# Editing a minibinder against a MerR family regulator

The starting design was a three-helix minibinder of 67 residues, modelled against a MerR family transcriptional regulator from a candidate division WOR-3 bacterium.

Target sequence: MKEKKFYSLSEACRILRVPAYTLRYWEKEFEFKFERNSAGRRIISDEQLKKLELIQHLLHREKMTIKGAKKKLQAMNSRSVEVPQAKDGREILLWLKKELIALRTTLEAGP

Starting binder: SPRDIAKAERMIDIVDEQLENGGSEQNAKKALALILYIINGKDYSPLSLDNLEISFELAKAEMEAAQ

Computed backbone of the complex, before any changes:
Amino acid sequence: MKEKKFYSLSEACRILRVPAYTLRYWEKEFEFKFERNSAGRRIISDEQLKKLELIQHLLHREKMTIKGAKKKLQAMNSRSVEVPQAKDGREILLWLKKELIALRTTLEAGP
Amino acid sequence: SPRDIAKAERMIDIVDEQLENGGSEQNAKKALALILYIINGKDYSPLSLDNLEISFELAKAEMEAAQ
Repeated sequence: MKEKKFYSLSEACRILRVPAYTLRYWEKEFEFKFERNSAGRRIISDEQLKKLELIQHLLHREKMTIKGAKKKLQAMNSRSVEVPQAKDGREILLWLKKELIALRTTLEAGP
Repeated sequence: SPRDIAKAERMIDIVDEQLENGGSEQNAKKALALILYIINGKDYSPLSLDNLEISFELAKAEMEAAQ
């Protein structure tokens, strides 16, 4: 049996700490298409909520403009970012250690 | 710089500590959030694990470019 988590617009607003008009604006600007339930109300998938979470962080915590956030998200797609699909925290930590060792080596070499 | 190298070493120690603590998904989230705080001075802990990993890749790329 499939158990997919969906959020109402109000739940998403509460989680993301933004007003509803902001999420509607982001839906348009970032070209989301929120699904609708049988009553015609917007529902937001867990995947969409994760993308909105990143958008909120880029705009509010990193102080990017809408255009800047769109550009950064597009750069991520073109880099073929390989985020582990496994749920194994150990695999993620080992990947992270490898990346940090490489970073240290780069920093030690200097410009 | 010696400061940046010390940051990298501290970040590696954080990962080793979280591996020793069991290496759960929560350990991975904690490690990523702490590392991002070291790199950017900002609290990334509210982000999902997927978004934390993406944010780390971006932060690492920016740190390397600034060198």

Binder helix 1 lay along the target's leucine-rich final helix, which helices 2 and 3 also touched. The loop before helix 3 reached target E53, H57, R61 and E62, while helix 3 formed salt bridges with target K50, K72 and E99. All structures and outcomes here were computed, not measured, with each edit judged from a predicted interface.

## 1. E53D + E62I

With E53D + E62I, the binder ended up with worse predicted binding. In helix 3, the shorter aspartate lost touch with target V83 and W95, and isoleucine gave up the salt bridge to target K72. The binder also shifted, and neither edit could be blamed alone.

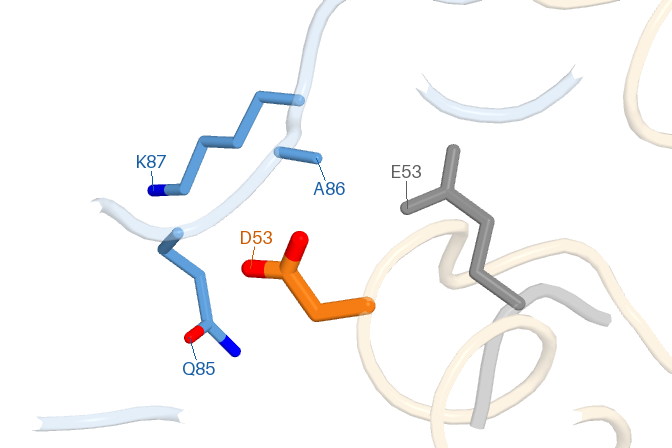
E53D near target Q85, A86 and K87, with the old binder overlaid on the new pose (old side chain gray, new orange, target blue). Dashes in these pictures mark polar contacts in a single prediction; the discussion ignores those that don't recur across predictions.

## 2. E64R

E64R was a predicted regression from the starting design, still the incumbent. The helix 3 glutamate had rested against target L103, whereas arginine found no steady partner. Binder V15 and I35 also left target L96, suggesting a wider disturbance.

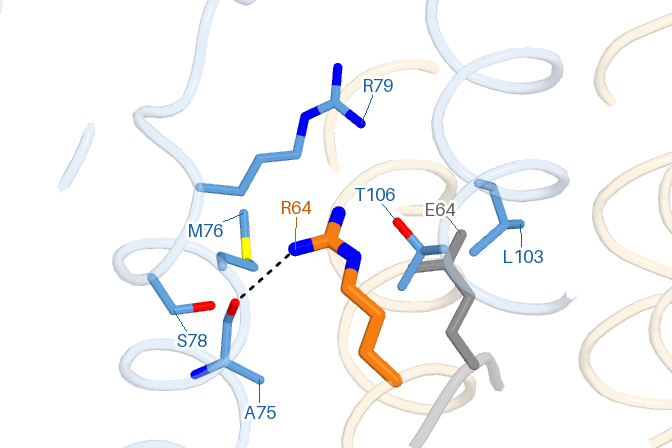
E64R with target M76, R79, L103 and T106.

## 3. E53L

Predicted binding with E53L improved. Leucine met target V83 and W95 from helix 3, just as glutamate had, but a nonpolar side chain probably suited those hydrophobic neighbours better than a charge. Binder P46 also gained contact with target R61. This mutant became the incumbent.

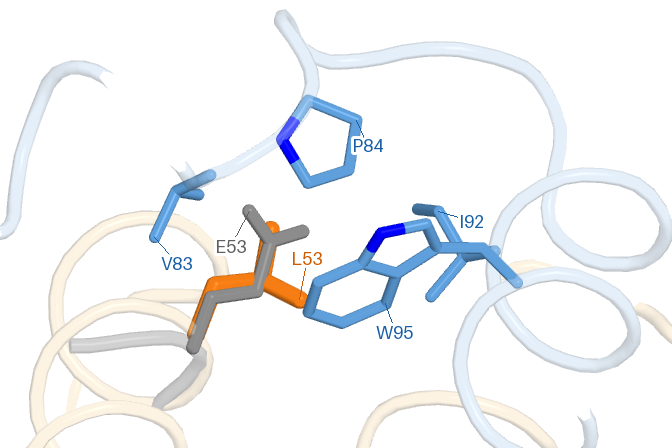
E53L among target V83, P84, I92 and W95.

## 4. L19E + P46D

As for L19E + P46D, the binder was predicted to bind better. In helix 1, position 19 kept target L93 but let go of R90 and L94. In the loop, aspartate turned proline's simple contact with target R61 into a salt bridge. That pairing may explain the gain, although neither edit was tested alone. Both were carried forward.

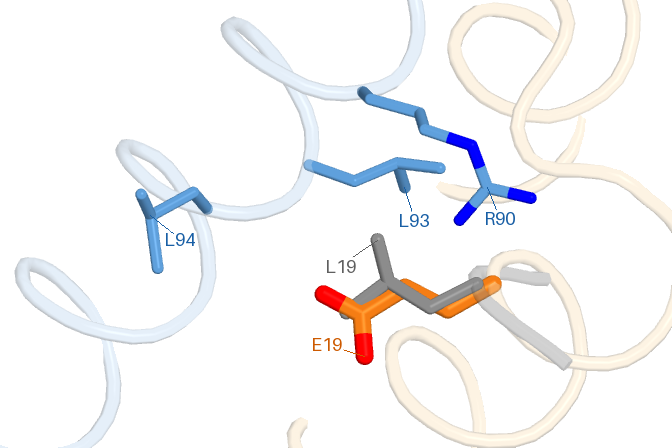
L19E beside target R90, L93 and L94.

## 5. A28L + S48Y

A28L + S48Y was a large predicted regression from the incumbent. In helix 2, A28 had nestled against target I92 and L93, while loop residue S48 had hydrogen-bonded to target E53. The mutant could not be placed reliably, so crowding by either larger side chain remained only a guess.

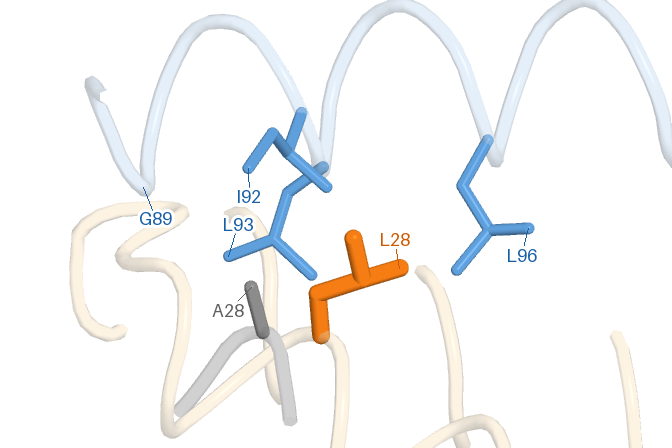
A28L overlaid on the earlier pose, near target G89, I92, L93 and L96.

## 6. M11L

Predicted binding with M11L held. Either hydrophobic side chain lay against target L100 from helix 1, apparently doing the same job. The incumbent kept its methionine.

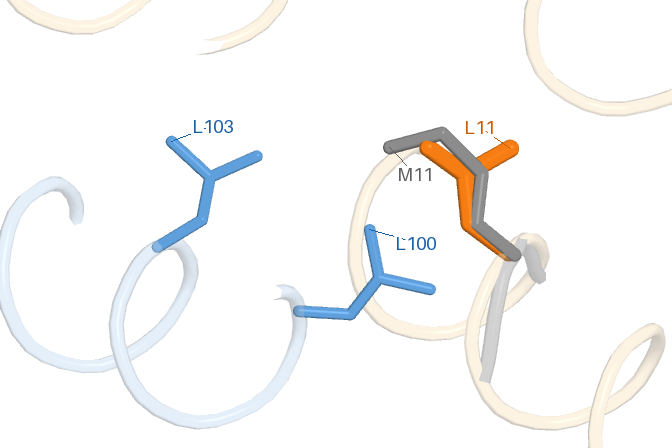
M11L beside target L100 and L103.

## 7. L58I

With L58I, the binder ended up with far worse predicted binding. Leucine in helix 3 had spanned target K72, A75 and M76, but isoleucine reached only M76, and binder N51 and I54 lost contacts too. Isoleucine branches closer to the backbone, so shape seemed to matter here beyond hydrophobicity.

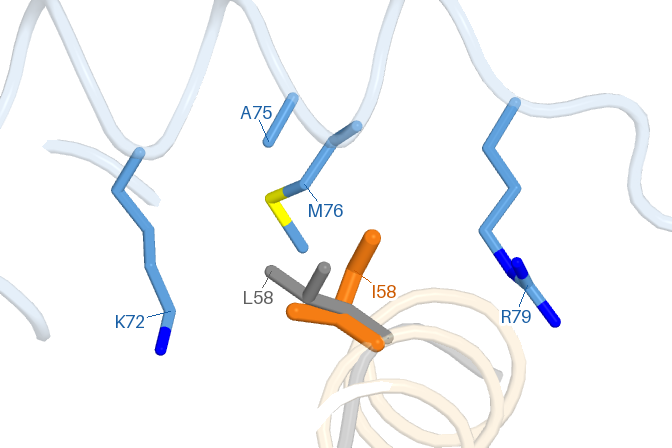
L58I with target K72, A75, M76 and R79.

## 8. Q18G + K42V

Q18G + K42V was a predicted improvement on the incumbent. Glycine in helix 1 only grazed target L93, which glutamine had leaned against. In the loop, valine kept contact with target E62 and added R61. Removing a positive charge near that arginine may have helped, though the edits' contributions were not separated. Both joined the incumbent.

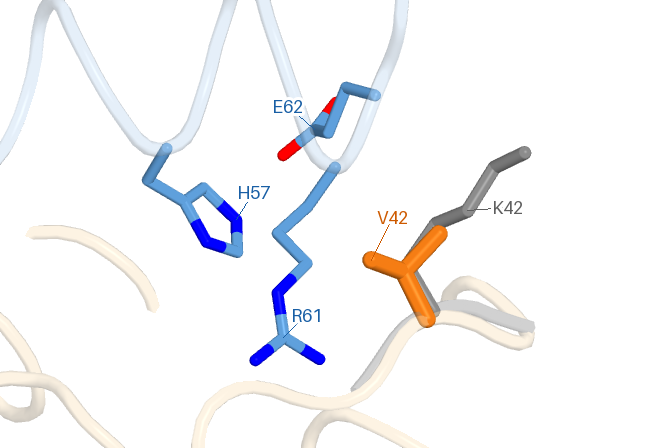
K42V near target H57, R61 and E62.

## 9. D50G + E62Q

Predicted binding with D50G + E62Q worsened greatly. These helix 3 acids had formed salt bridges with target K50 and K72, respectively, and neither replacement held a steady contact. Glutamine is about the size of glutamate, which suggested that the contact at position 62 depended on charge.

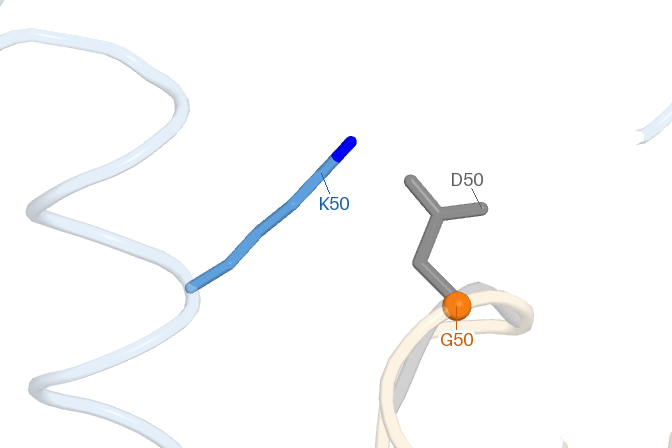
D50G beside target K50.

## 10. G23V + E25P

As for G23V + E25P, the binder was expected to bind about as well as before. Loop position 23 traded a backbone hydrogen bond with target R90 for packing against R90 and L93, perhaps an even exchange. Position 25 in helix 2 still only skimmed target K87 and G89. Neither edit was kept.

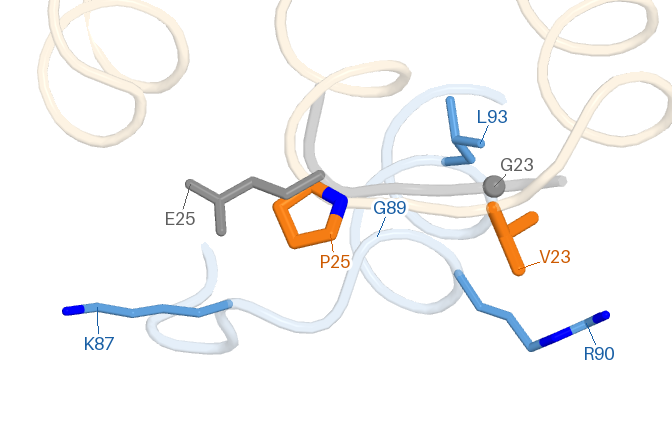
G23V + E25P near target K87, G89, R90 and L93.

## 11. Y44A + E57L

Y44A + E57L was a steep predicted regression. In the loop, alanine lost tyrosine's hydrogen bond to target E62 and most of its contact with target H57. In helix 3, leucine removed a negative charge near target E82 and E99, kept V83 and W95, and added V81. That looked chemically favorable, making the tyrosine's loss the likelier, though unproven, cause.

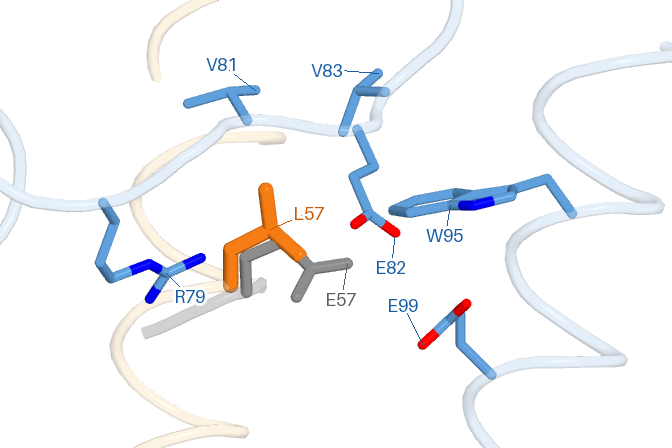
E57L among target V81, E82, V83, W95 and E99.

## 12. A28N

Predicted binding with A28N worsened. Asparagine in helix 2 still met target G89 and I92 but lost L93, and the contacts of helix 1 rearranged. A larger, polar side chain probably fitted poorly where the helices came close.

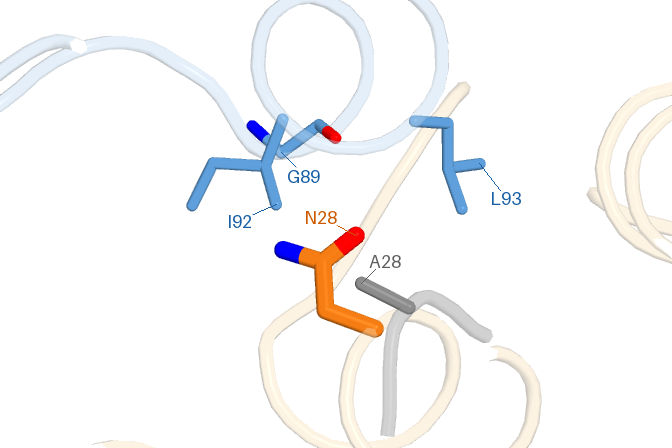
A28N beside target G89, I92 and L93.

## 13. I5A + A31L

With I5A + A31L, predicted binding ended up about the same. Alanine in helix 1 still touched target L107 and E108, while leucine in helix 2 made fuller contact with target L93. Elsewhere, binder E9 gained a salt bridge to target R104, but binder V15 left target L93 and K97. Gains and losses may have cancelled, and the incumbent stayed.

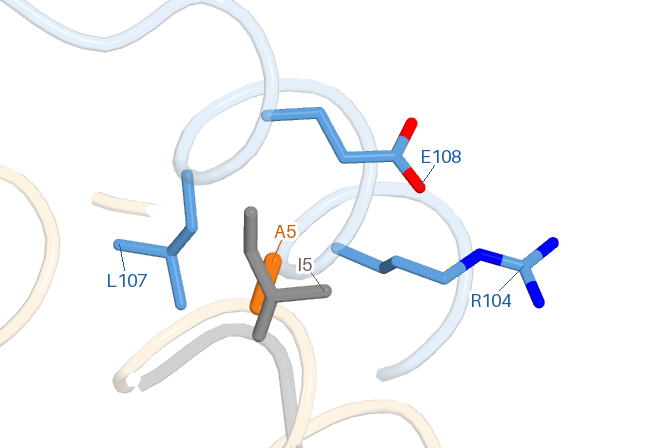
I5A near target R104, L107 and E108.

## 14. G18Q + E62R

G18Q + E62R was a predicted step back from the incumbent. Glutamine restored its helix 1 contact with target L93, while arginine in helix 3 replaced the salt bridge to target K72 with a like charge. Repulsion was a plausible cause, though reversing Q18G may also have contributed.

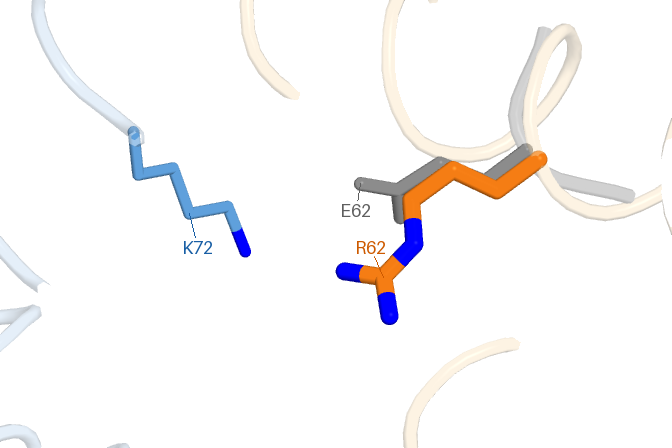
E62R beside target K72.

## 15. A28V + L47E

Predicted binding with A28V + L47E worsened sharply, and no dependable pose emerged to explain why. Valine may have crowded helix 2 against target G89, I92 and L93. Loop residue L47 had lain against target E53 and H57, so a glutamate there may also have been repelled by the target's acid.

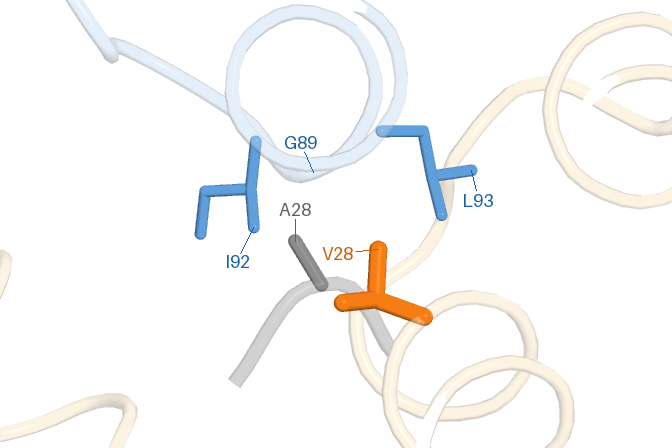
A28V with target G89, I92 and L93.

## 16. L47Y

As for L47Y, the binder was predicted to bind far worse. Tyrosine kept target H57 but lost target E53. Its loop neighbours suffered too: S48 lost its hydrogen bonds to target E53, and Y44 left target H57. The bulky ring apparently unsettled the surrounding loop.

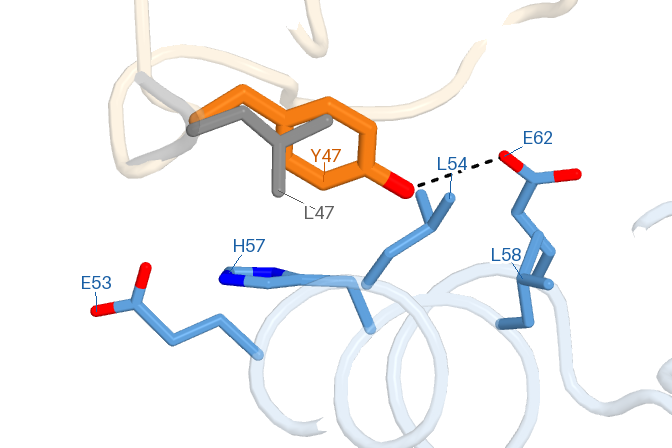
L47Y among target E53, L54, H57, L58 and E62.

## 17. L47S + E62F

L47S + E62F was a large predicted regression. The small serine lost leucine's loop contacts and merely brushed target K50. In helix 3, phenylalanine gave up the salt bridge to target K72 and met target L58, M64 and A69 in a shifted pose. This new hydrophobic contact apparently could not offset the losses.

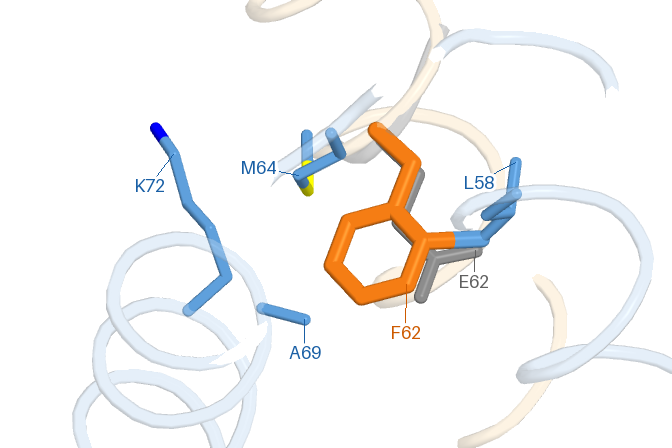
E62F near target L58, M64, A69 and K72, with the old binder overlaid on the new pose.

## 18. D16E

Predicted binding with D16E held. The longer acid in helix 1 kept the salt bridge to target K97 and also lay against that lysine, which binder E19 now paired with too. The added contacts brought no clear benefit, and the edit was dropped.

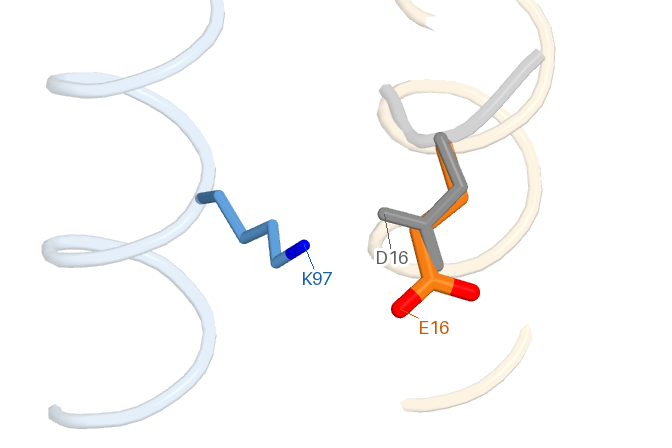
D16E beside target K97.

## What this target wants from a binder

The best design was mutant 8, carrying Q18G + L19E + K42V + P46D + E53L. Its interface was confidently modelled, and its predicted binding was far better than the starting design's.

Final binder: SPRDIAKAERMIDIVDEGEENGGSEQNAKKALALILYIINGVDYSDLSLDNLLISFELAKAEMEAAQ

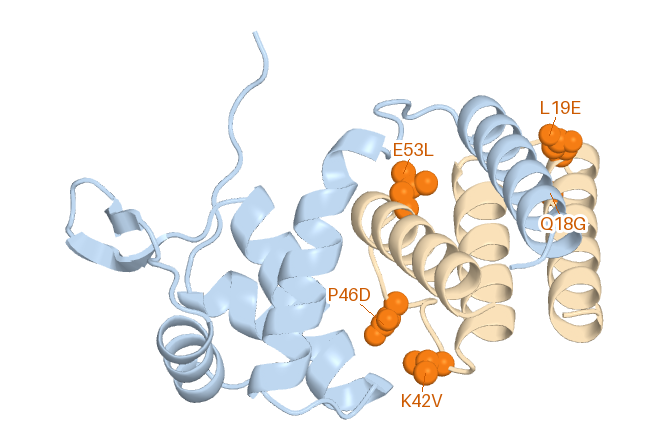
The final complex, with the target pale blue, the binder pale orange and side chains that differ from the start as orange spheres.

The predictions favored a hydrophobic face against the target's final helix, supplied by binder I5, M11, I12, V15, L32 and F56, with some tolerance at positions 5 and 11. They preferred a small alanine at binder position 28, leucine at 53 against target V83 and W95, and leucine at 58 against target K72, A75 and M76.

In the binder's loop, they favored L47 with hydrogen-bonding Y44 and S48, facing target E53, H57 and E62, and V42 and D46 beside target R61. Acids at binder positions 16, 50 and 62 matched target K97, K50 and K72. Apart from positions 16 and 47, these loop and charge preferences came from paired edits and were less certain.

The changes to avoid, by these predictions, were enlarging binder A28, replacing L47, putting isoleucine at 58 or arginine at 64, and removing the loop's hydrogen bonds or the acids that paired with target lysines.